User: The target is a pyridoxamine 5'-phosphate oxidase N-terminal domain-containing protein from Actinomycetes.

Target sequence: MSDSESLPVAVRDRLAQEKNVWLCTVRPDGSAHVTPVWFVFLRGSWWIGTDASSVKVRNIEKFSRVSLALEDGRLPVVAEGEAVLHRGLFPEEITDAFAAKYGWDVSAPYTPDGDRVLLEVPVRRWLLAGTAQ

Starting minibinder: SVDDFNDPELVAYAQVEAIAAMAELRRQSAELLASERLDDDEKEHVRKAAAYGLQQLEEILQMLANGDDPQEVRKRLTSVIGNLIQFIWDMKN

Modelled complex:
């Protein structure tokens, strides 16, 4: 189900080319937190690098279910899944993909003593144009 | 490589971009530090990240002044700017 080879070409192209995805996480009080993030999509998963102390990481540590939506609501690409937090060295394939897409070292911390976390969201359910409308 | 910073105009463009990024970082960090939304620990994080970002941009200006490898300078500048963009989003959201 999360195999990117089964996605329509138009969706695969948008995942490769579009810079931002809206990531929705759940706060401890049950309220939604929605923030735009940079991402790469590889091997059926969304990959997002962020600061270990961010709100999105704290939310995921408490409750790992998340949603992701690309920006154009007229042609929706929405995914649901359970986020996996990866600490330690980022896989080379992922850092290379972020460098290719954004020219950005996704593993670089914001502070000299900062810590980075890599979020993986394997897609459990797609809501795409023509299925979610 | 032939696409180097021996061209004074190309070096000047990169200097302008780095200086503009420094100005924007100072502006955004000042706004965050004035915010009542952030607590003291979050504001300390902003101060540390802003100082580090400014330090990295100053290093880039030094590399340009020294005539360092233009591929390395461009790679560093792009990545520092990307990190600053993501940092600002994280702290505002």
């Amino acid at each position: 189900m999360s195999d990117s080879e089964s996605l329509p070409v138009a969706v695969r192209d948008r995942l490769a080319q579009e810079k931002n995805v809206w990531l929705c996480t759940v706060r401890p009080d049950g309220s939604a937190h929605v923030t735009p993030v940079w991402f790469v999509f590889l091997r059926g998963s969304w990959w997002i690098g962020t600061d270990a102390s961010s709100v999105k990481v704290r939310n995921i540590e408490k409750f790992s279910r998340v949603s992701l939506a690309l920006e154009d609501g007229r042609l929706p690409v929405v995914a649901e899944g359970e986020a996996v937090l990866h600490r330690g060295l980022f896989p080379e394939e992922i850092t290379d993909a972020f460098a290719a897409k954004y020219g950005w070292d996704v593993s670089a911390p914001y502070t000299p003593d900062g810590d980075r976390v890599l979020l993986e969201v394997p897609v459990r359910r797609w809501l795409l144009a023509g299925t979610a409308q | 490589s032939v696409d180097d910073f021996n061209d004074p105009e190309l070096v000047a463009y990169a200097q302008v971009e780095a200086i503009a990024a420094m100005a924007e970082l100072r502006r955004q960090s000042a706004e965050l530090l004035a915010s009542e939304r952030l607590d003291d620990d979050e504001k300390e994080h902003v101060r540390k990240a802003a100082a580090y970002g400014l330090q990295q941009l100053e290093e880039i200006l030094q590399m340009l002044a020294n005539g360092d490898d233009p591929q390395e300078v461009r790679k560093r500048l792009t990545s520092v700017i990307g990190n600053l963009i993501q940092f600002i989003w994280d702290m505002k959201n």

Expert: Every structure and effect described here comes from computational prediction, not measurement.

User: What does His45Phe/Ile88Phe do to the binder?

Expert: This variant ranks far higher and becomes the baseline. His45, in the binder's second helix, only grazes the target, whereas Phe45 rests against target Tyr110 and Thr111. A nonpolar ring plausibly suits that aromatic neighbor. Position 88 makes no lasting contact either way, though its contribution cannot be separated out.

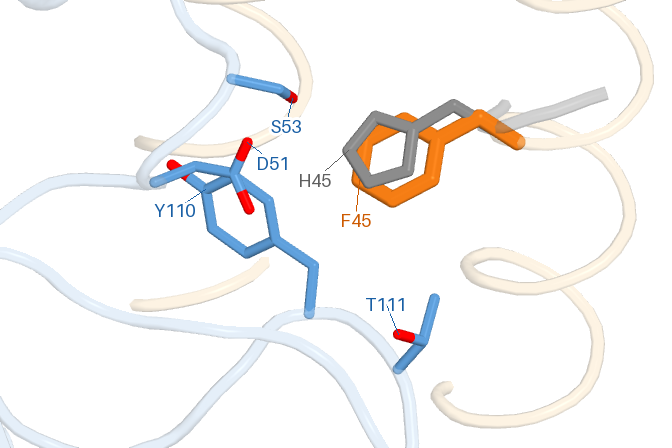
His45Phe near target Asp51, Ser53, Tyr110 and Thr111, with the old side chain gray, the new one orange and target residues blue. Only one of the repeated predictions is pictured each time, with dashes for its possible hydrogen bonds; the text goes by what most predictions agree on, which may be fewer bonds.

User: How about Lys48Asp/Gln86Lys?

Expert: Predicted binding is sharply reduced, and the binder cannot be placed reliably. In the baseline, Lys48 lies near target Asp113, which might repel an aspartate. Gln86, in the third helix, nestles among target Trp38, Trp104 and Tyr110, where a charge may be costly to bury.

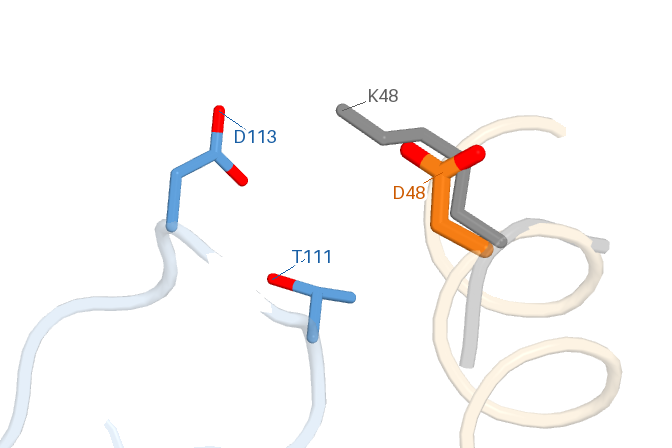
Lys48Asp, overlaid on the earlier pose, with target Thr111 and Asp113.

User: And Ala14Leu/Arg26Glu/Asn93Ile?

Expert: It outperforms the baseline in silico, and these changes are carried forward. At the binder's C-terminus, Ile93 keeps the backbone hydrogen bond to target His33 and extends its contact from Thr35 to Pro36. Extra nonpolar packing may help, though the first-helix changes at 14 and 26, away from the interface, could also contribute.

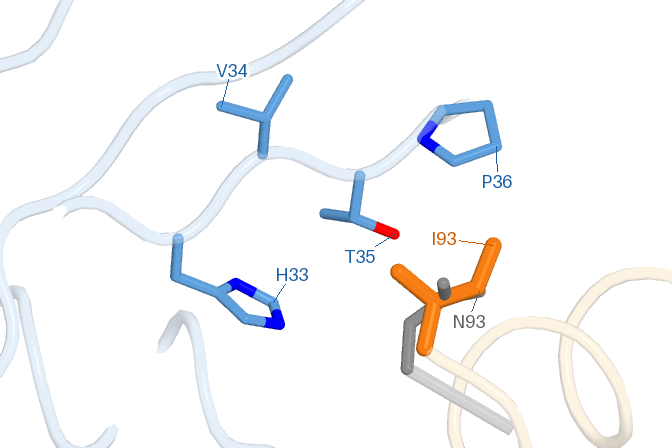
Asn93Ile beside target His33, Val34, Thr35 and Pro36.

User: What happens with Phe5Leu/Gly82Asn/Asn83Gln?

Expert: The variant ranks far lower. Binder Asn83 hydrogen-bonds to target Trp104 and the backbones of Ala108 and Pro109; the longer glutamine keeps only the Pro109 bond. Asn82 gains contacts with target Trp38, Trp104 and Tyr102, but binder Trp89 loses Val37. Position 5 stays off the interface. The disrupted bonds at 83 may outweigh the gains.

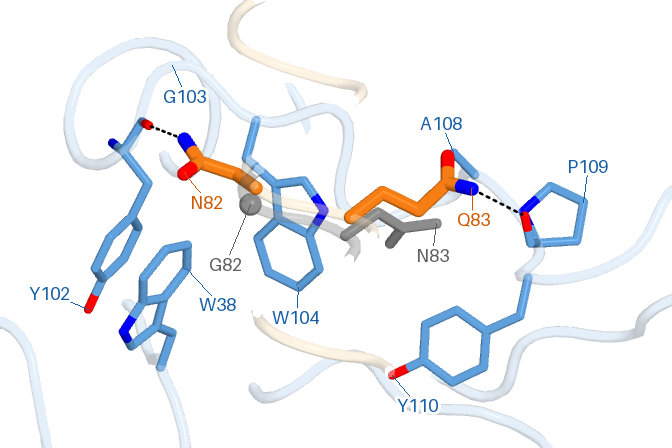
Asn83Gln and Gly82Asn with target Trp38, Tyr102, Trp104, Ala108, Pro109 and Tyr110.

User: What about Tyr52Asp/Lys75Glu/Ile93Val?

Expert: It is predicted to destabilize the complex greatly. Binder Tyr52 spans target Tyr110, Thr111 and Pro112, while the small, charged aspartate reaches only Pro112. Val93 retains isoleucine's contacts and position 75 still just brushes target Gly103, so the missing ring is the likeliest cause.

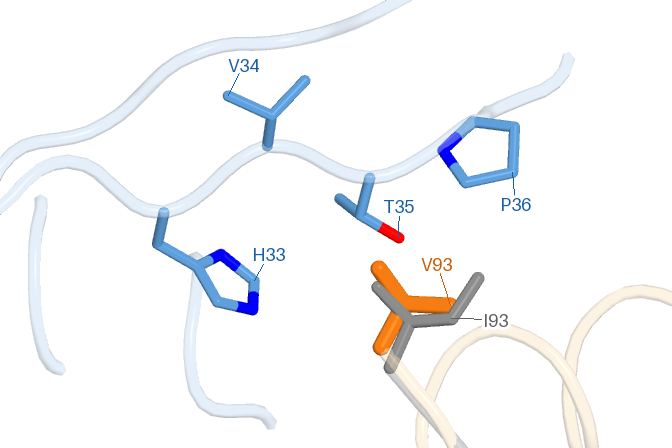
Ile93Val alongside target His33, Thr35 and Pro36.

User: How does Phe45His/Gln86Glu/Phe87Gln fare?

Expert: It underperforms badly in silico, with no dependable docking arrangement. All three original residues touch target Tyr110. Replacing both phenylalanines with polar residues and adding a charge at 86 probably weakens the nonpolar enclosure around that ring.

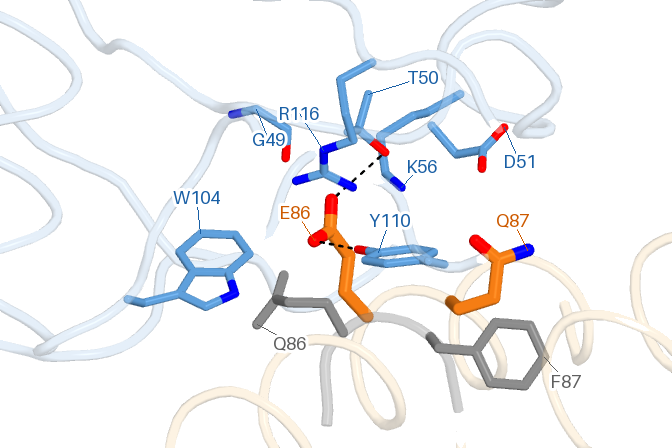
Gln86Glu and Phe87Gln near target Asp51, Lys56, Trp104 and Tyr110.

User: And Phe45Leu/Ala49Tyr/Thr78Ala?

Expert: Predicted binding drops steeply. Leu45 loses target Tyr110 and Thr111, and Ala78 only skims target Gly103, where threonine sat snugly. Tyr49 touches Tyr110 as alanine did, so its bulk brings no new partner. Thinner packing at 45 and 78 may explain the drop.

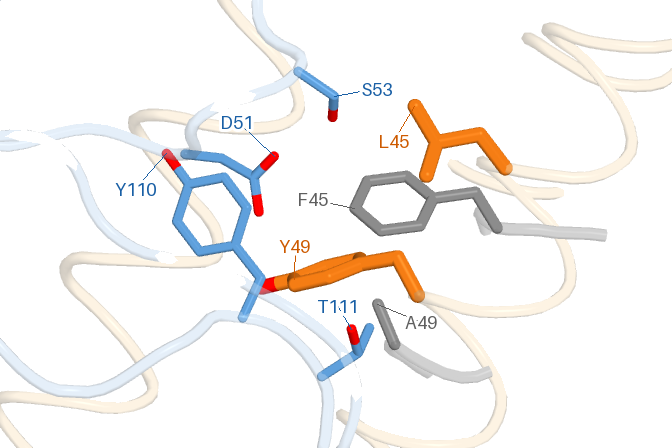
Ala49Tyr and Phe45Leu with target Asp51, Ser53, Tyr110 and Thr111.

User: What is the effect of Phe45Leu/Ser79Asn/Asn83Gln?

Expert: This one ranks lower. Asn79 preserves serine's hydrogen bonds to the backbones of target Gly103 and Asp105. However, Gln83 loses asparagine's hydrogen bonds, and both Leu45 and the unchanged Ala49 fall away from target Tyr110. That points to 45 and 83 more than 79.

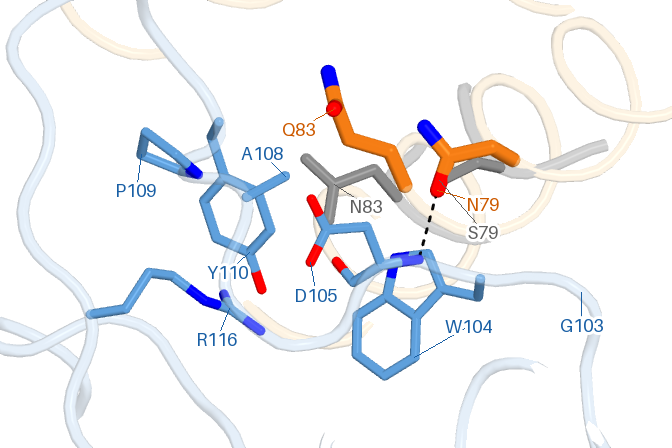
Asn83Gln and Ser79Asn along target Gly103, Trp104, Asp105, Ala108, Pro109 and Tyr110.

User: How about Thr78Arg/Ile85Lys/Trp89Phe?

Expert: These changes are predicted to impair binding severely. Binder Trp89 covers target Pro36, Val37 and Trp38, but the smaller phenylalanine hardly reaches Pro36. Lys85 gives up isoleucine's contact with Trp38, and binder Ile93 loses its bond to His33. Arg78 still meets target Gly103. A new salt bridge from binder Lys48 to target Asp113 apparently cannot replace the nonpolar packing.

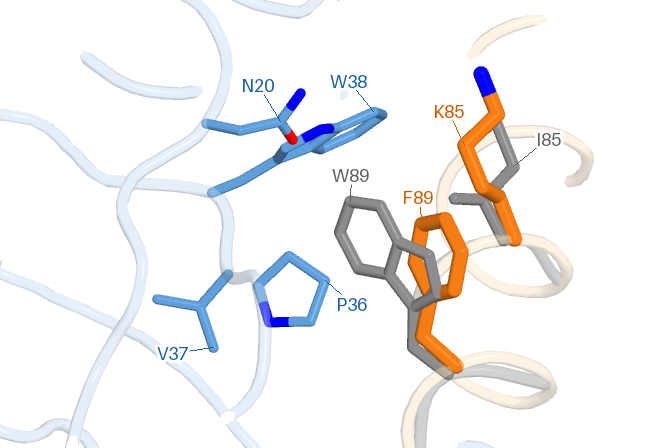
Trp89Phe and Ile85Lys facing target Asn20, Pro36, Val37 and Trp38.

User: What does Ser79Arg/Asn83Leu/Asp90Arg do?

Expert: It ranks far below the baseline. Arg79 forms a salt bridge with target Asp105 but loses the backbone hydrogen bonds, and leucine's side chain cannot supply those of Asn83. Binder Asp90 pairs with target Lys56 and hydrogen-bonds to Tyr110; arginine instead pairs with Asp51, close to the like-charged Arg116. The new salt bridges seem a poor exchange for the original polar network.

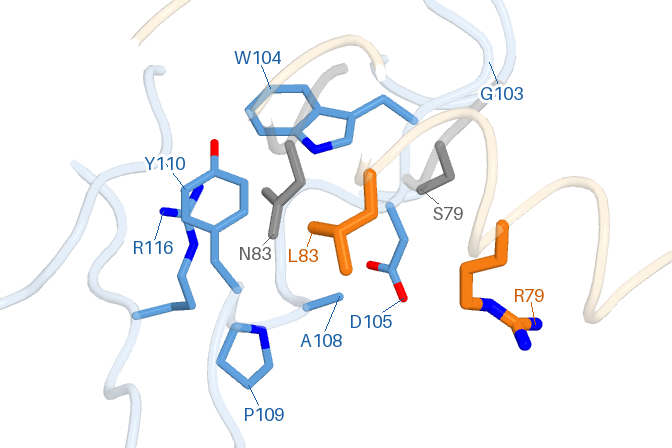
Asn83Leu and Ser79Arg with target Gly103, Trp104, Asp105, Ala108, Tyr110 and Arg116.

User: And Ala49His/Tyr52Leu/Ser79Tyr?

Expert: Predicted binding is greatly reduced, and the binder's position becomes uncertain. Larger residues at 49 and 79 might crowd target Tyr110 and the Gly103 to Asp105 loop, while Leu52 lacks tyrosine's broad ring. Without a trustworthy structure, these remain guesses.

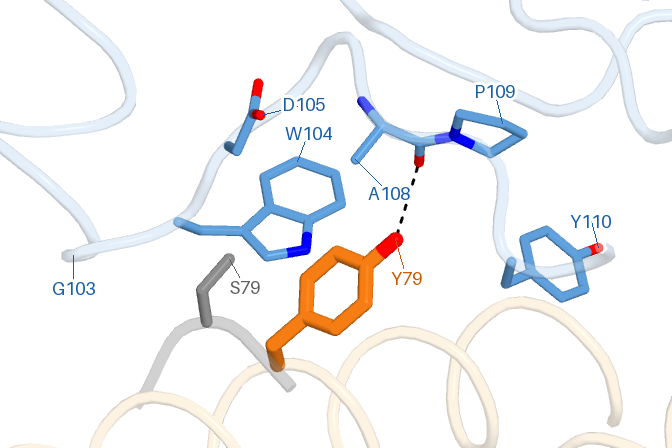
Ser79Tyr by target Gly103, Trp104, Asp105 and Tyr110.

User: What about Gln86Glu/Phe87Asn/Asp90Ala?

Expert: The variant substantially underperforms in silico. Ala90 loses the bonds to target Lys56 and Tyr110. Glu86 gains a hydrogen bond to the backbone of target Trp38 but leaves Tyr110, and Asn87 touches Tyr110 without the former backbone bond. Binder Ala49, Ser79 and Asn83 also lose contacts, suggesting that the whole loop is held more loosely.

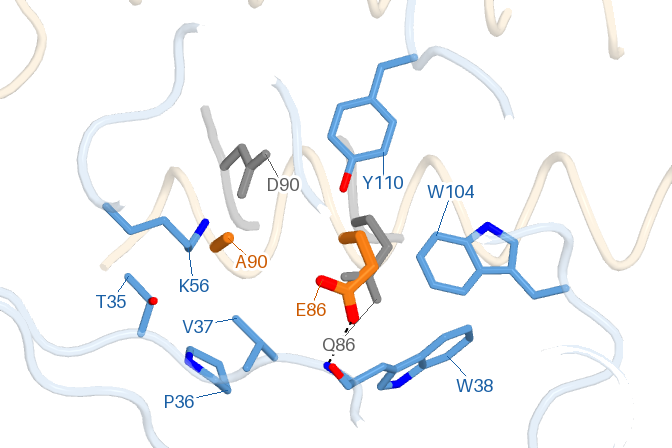
Gln86Glu and Asp90Ala with target Trp38, Lys56, Trp104 and Tyr110.

User: How does Tyr52Ser/Thr78Ser/Gln86Tyr turn out?

Expert: It ranks much lower, and the binder shifts on the target. Tyr86 leaves target Trp104 and Tyr110 for Asn20, Pro36 and Val37, still touching Trp38. Ser52 trades tyrosine's packing for a hydrogen bond to the Tyr110 backbone, and Ser78 leaves target Gly103. Despite new contacts elsewhere, binder Ser79 and Asn83 lose bonds to the target's backbone, which may be the greater cost.

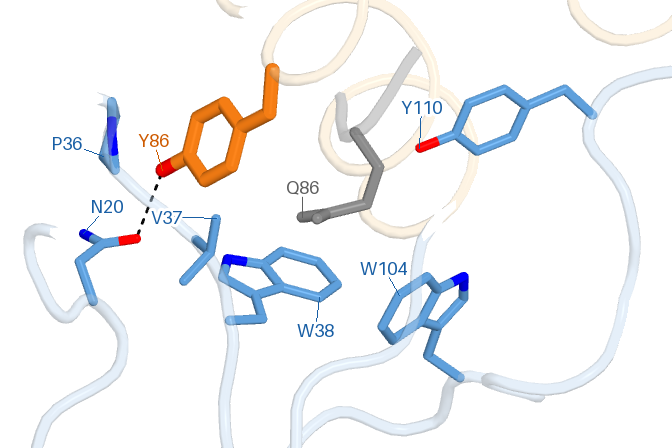
Gln86Tyr among target Asn20, Pro36, Val37, Trp38, Trp104 and Tyr110.

User: And Phe45Leu/Asn83Phe/Gln86Gly?

Expert: It is predicted to destabilize the complex strongly, and no credible binding mode emerges. Phenylalanine cannot reproduce Asn83's side-chain hydrogen bonds, glycine removes the side chain beside target Trp38 and Trp104 and may weaken the helix, and Leu45 offers Tyr110 less surface. Any of these could contribute.

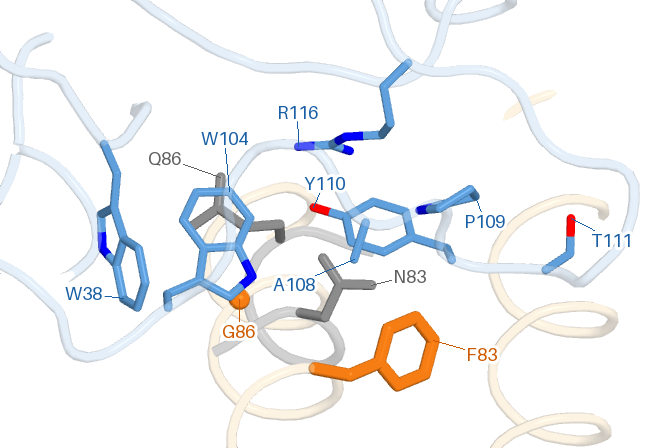
Asn83Phe and Gln86Gly near target Trp38, Trp104, Ala108, Pro109 and Tyr110.

User: What happens with Gln56Leu/Asp90Glu?

Expert: Predicted binding is essentially unchanged, so the baseline stays. Glu90 keeps the salt bridge to target Lys56 and the hydrogen bond to Tyr110, adding one to Thr50, while binder Gln86 loses its backbone bond to Tyr110. Binder position 56 remains out of contact. Either acidic side chain appears to suit position 90.

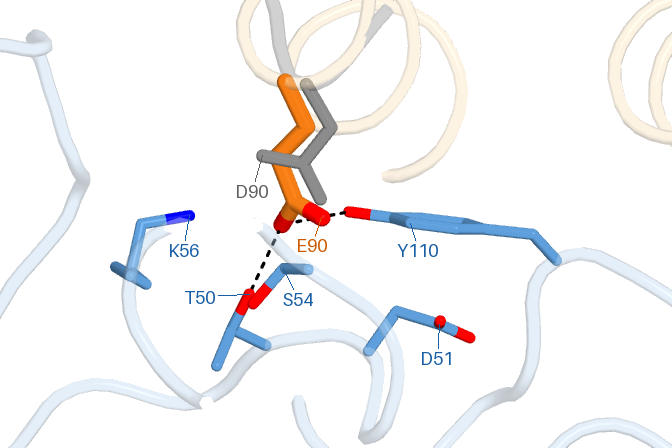
Asp90Glu with target Thr50, Lys56 and Tyr110.

User: How about Phe45Lys/Trp89Phe/Asp90Glu?

Expert: This combination is predicted to impair binding. Lys45 exchanges packing against target Tyr110 and Thr111 for a salt bridge with Asp51 and a hydrogen bond to Ser53. Phe89 retains only target Pro36, and binder Ile85 loses Trp38. Since Glu90 makes the same contacts as in the previous, neutral variant, the changes at 45 and 89 look responsible.

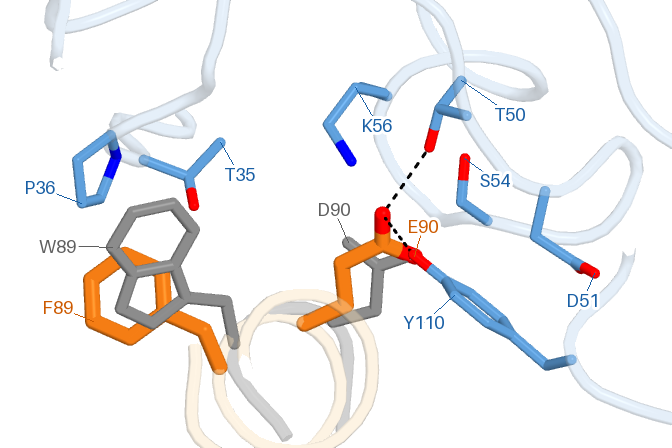
Asp90Glu and Trp89Phe with target Pro36, Thr50, Lys56 and Tyr110.

User: And Tyr52Ile/Trp89Phe?

Expert: It falls far down the ranking. Ile52 holds only target Pro112 and Phe89 only Pro36. Binder Ala49 also loses target Tyr110, and Asn83 its bond to Pro109. Both replacements are hydrophobic, which suggests that size and shape matter at these positions too.

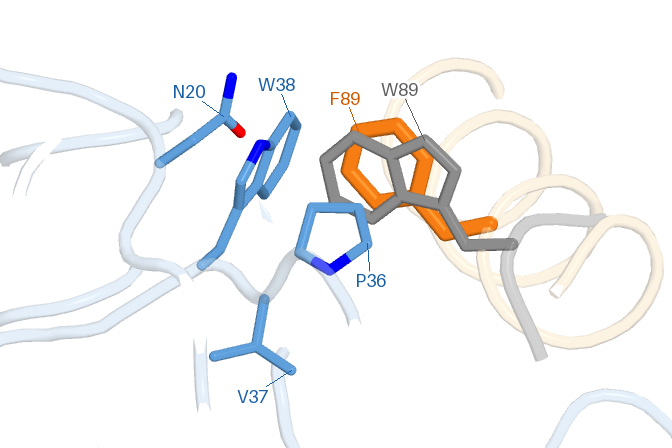
Trp89Phe opposite target Pro36, Val37 and Trp38.

User: Which design is best overall?

Expert: The one carrying Ala14Leu/Arg26Glu/His45Phe/Ile88Phe/Asn93Ile, which ranks far above the start and has a confidently predicted interface.

Final sequence: SVDDFNDPELVAYLQVEAIAAMAELERQSAELLASERLDDDEKEFVRKAAAYGLQQLEEILQMLANGDDPQEVRKRLTSVIGNLIQFFWDMKI

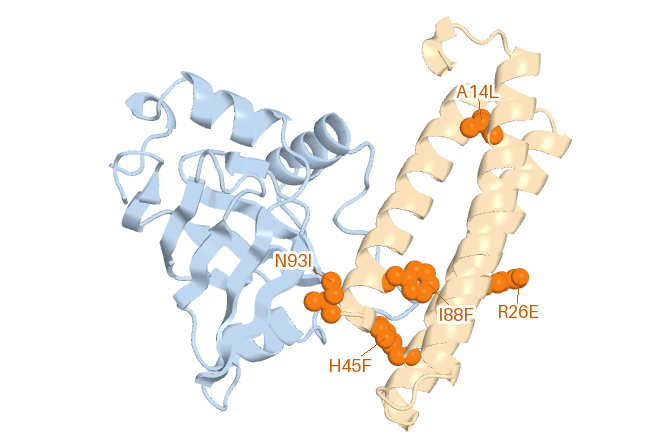
The final complex, with the target pale blue, the binder pale orange and side chains that differ from the start as orange spheres.

User: What does this target want from a binder?

Expert: The predictions favor enclosing target Tyr110 with aromatic residues at binder positions 45, 52 and 87, alongside Ala49. They also favor broad nonpolar cover for target Pro36, Val37 and Trp38, supplied by Trp89 and flanked by Ile85 and Ile93.

The preferred polar contacts are specific. Binder Thr78 and Ser79 follow the target's loop around Gly103, Asn83 bonds to Trp104 and the Ala108 and Pro109 backbones, and neutral Gln86 sits among the target's aromatic rings. Position 90 takes aspartate or glutamate, facing target Lys56 and Tyr110.

The predictions argue against shrinking the aromatic residues, replacing Asn83 even with glutamine, putting a charge at 85 or 86, removing the acid at 90, and giving up packing for new salt bridges. Because every variant combines changes, these preferences for single positions remain inferences.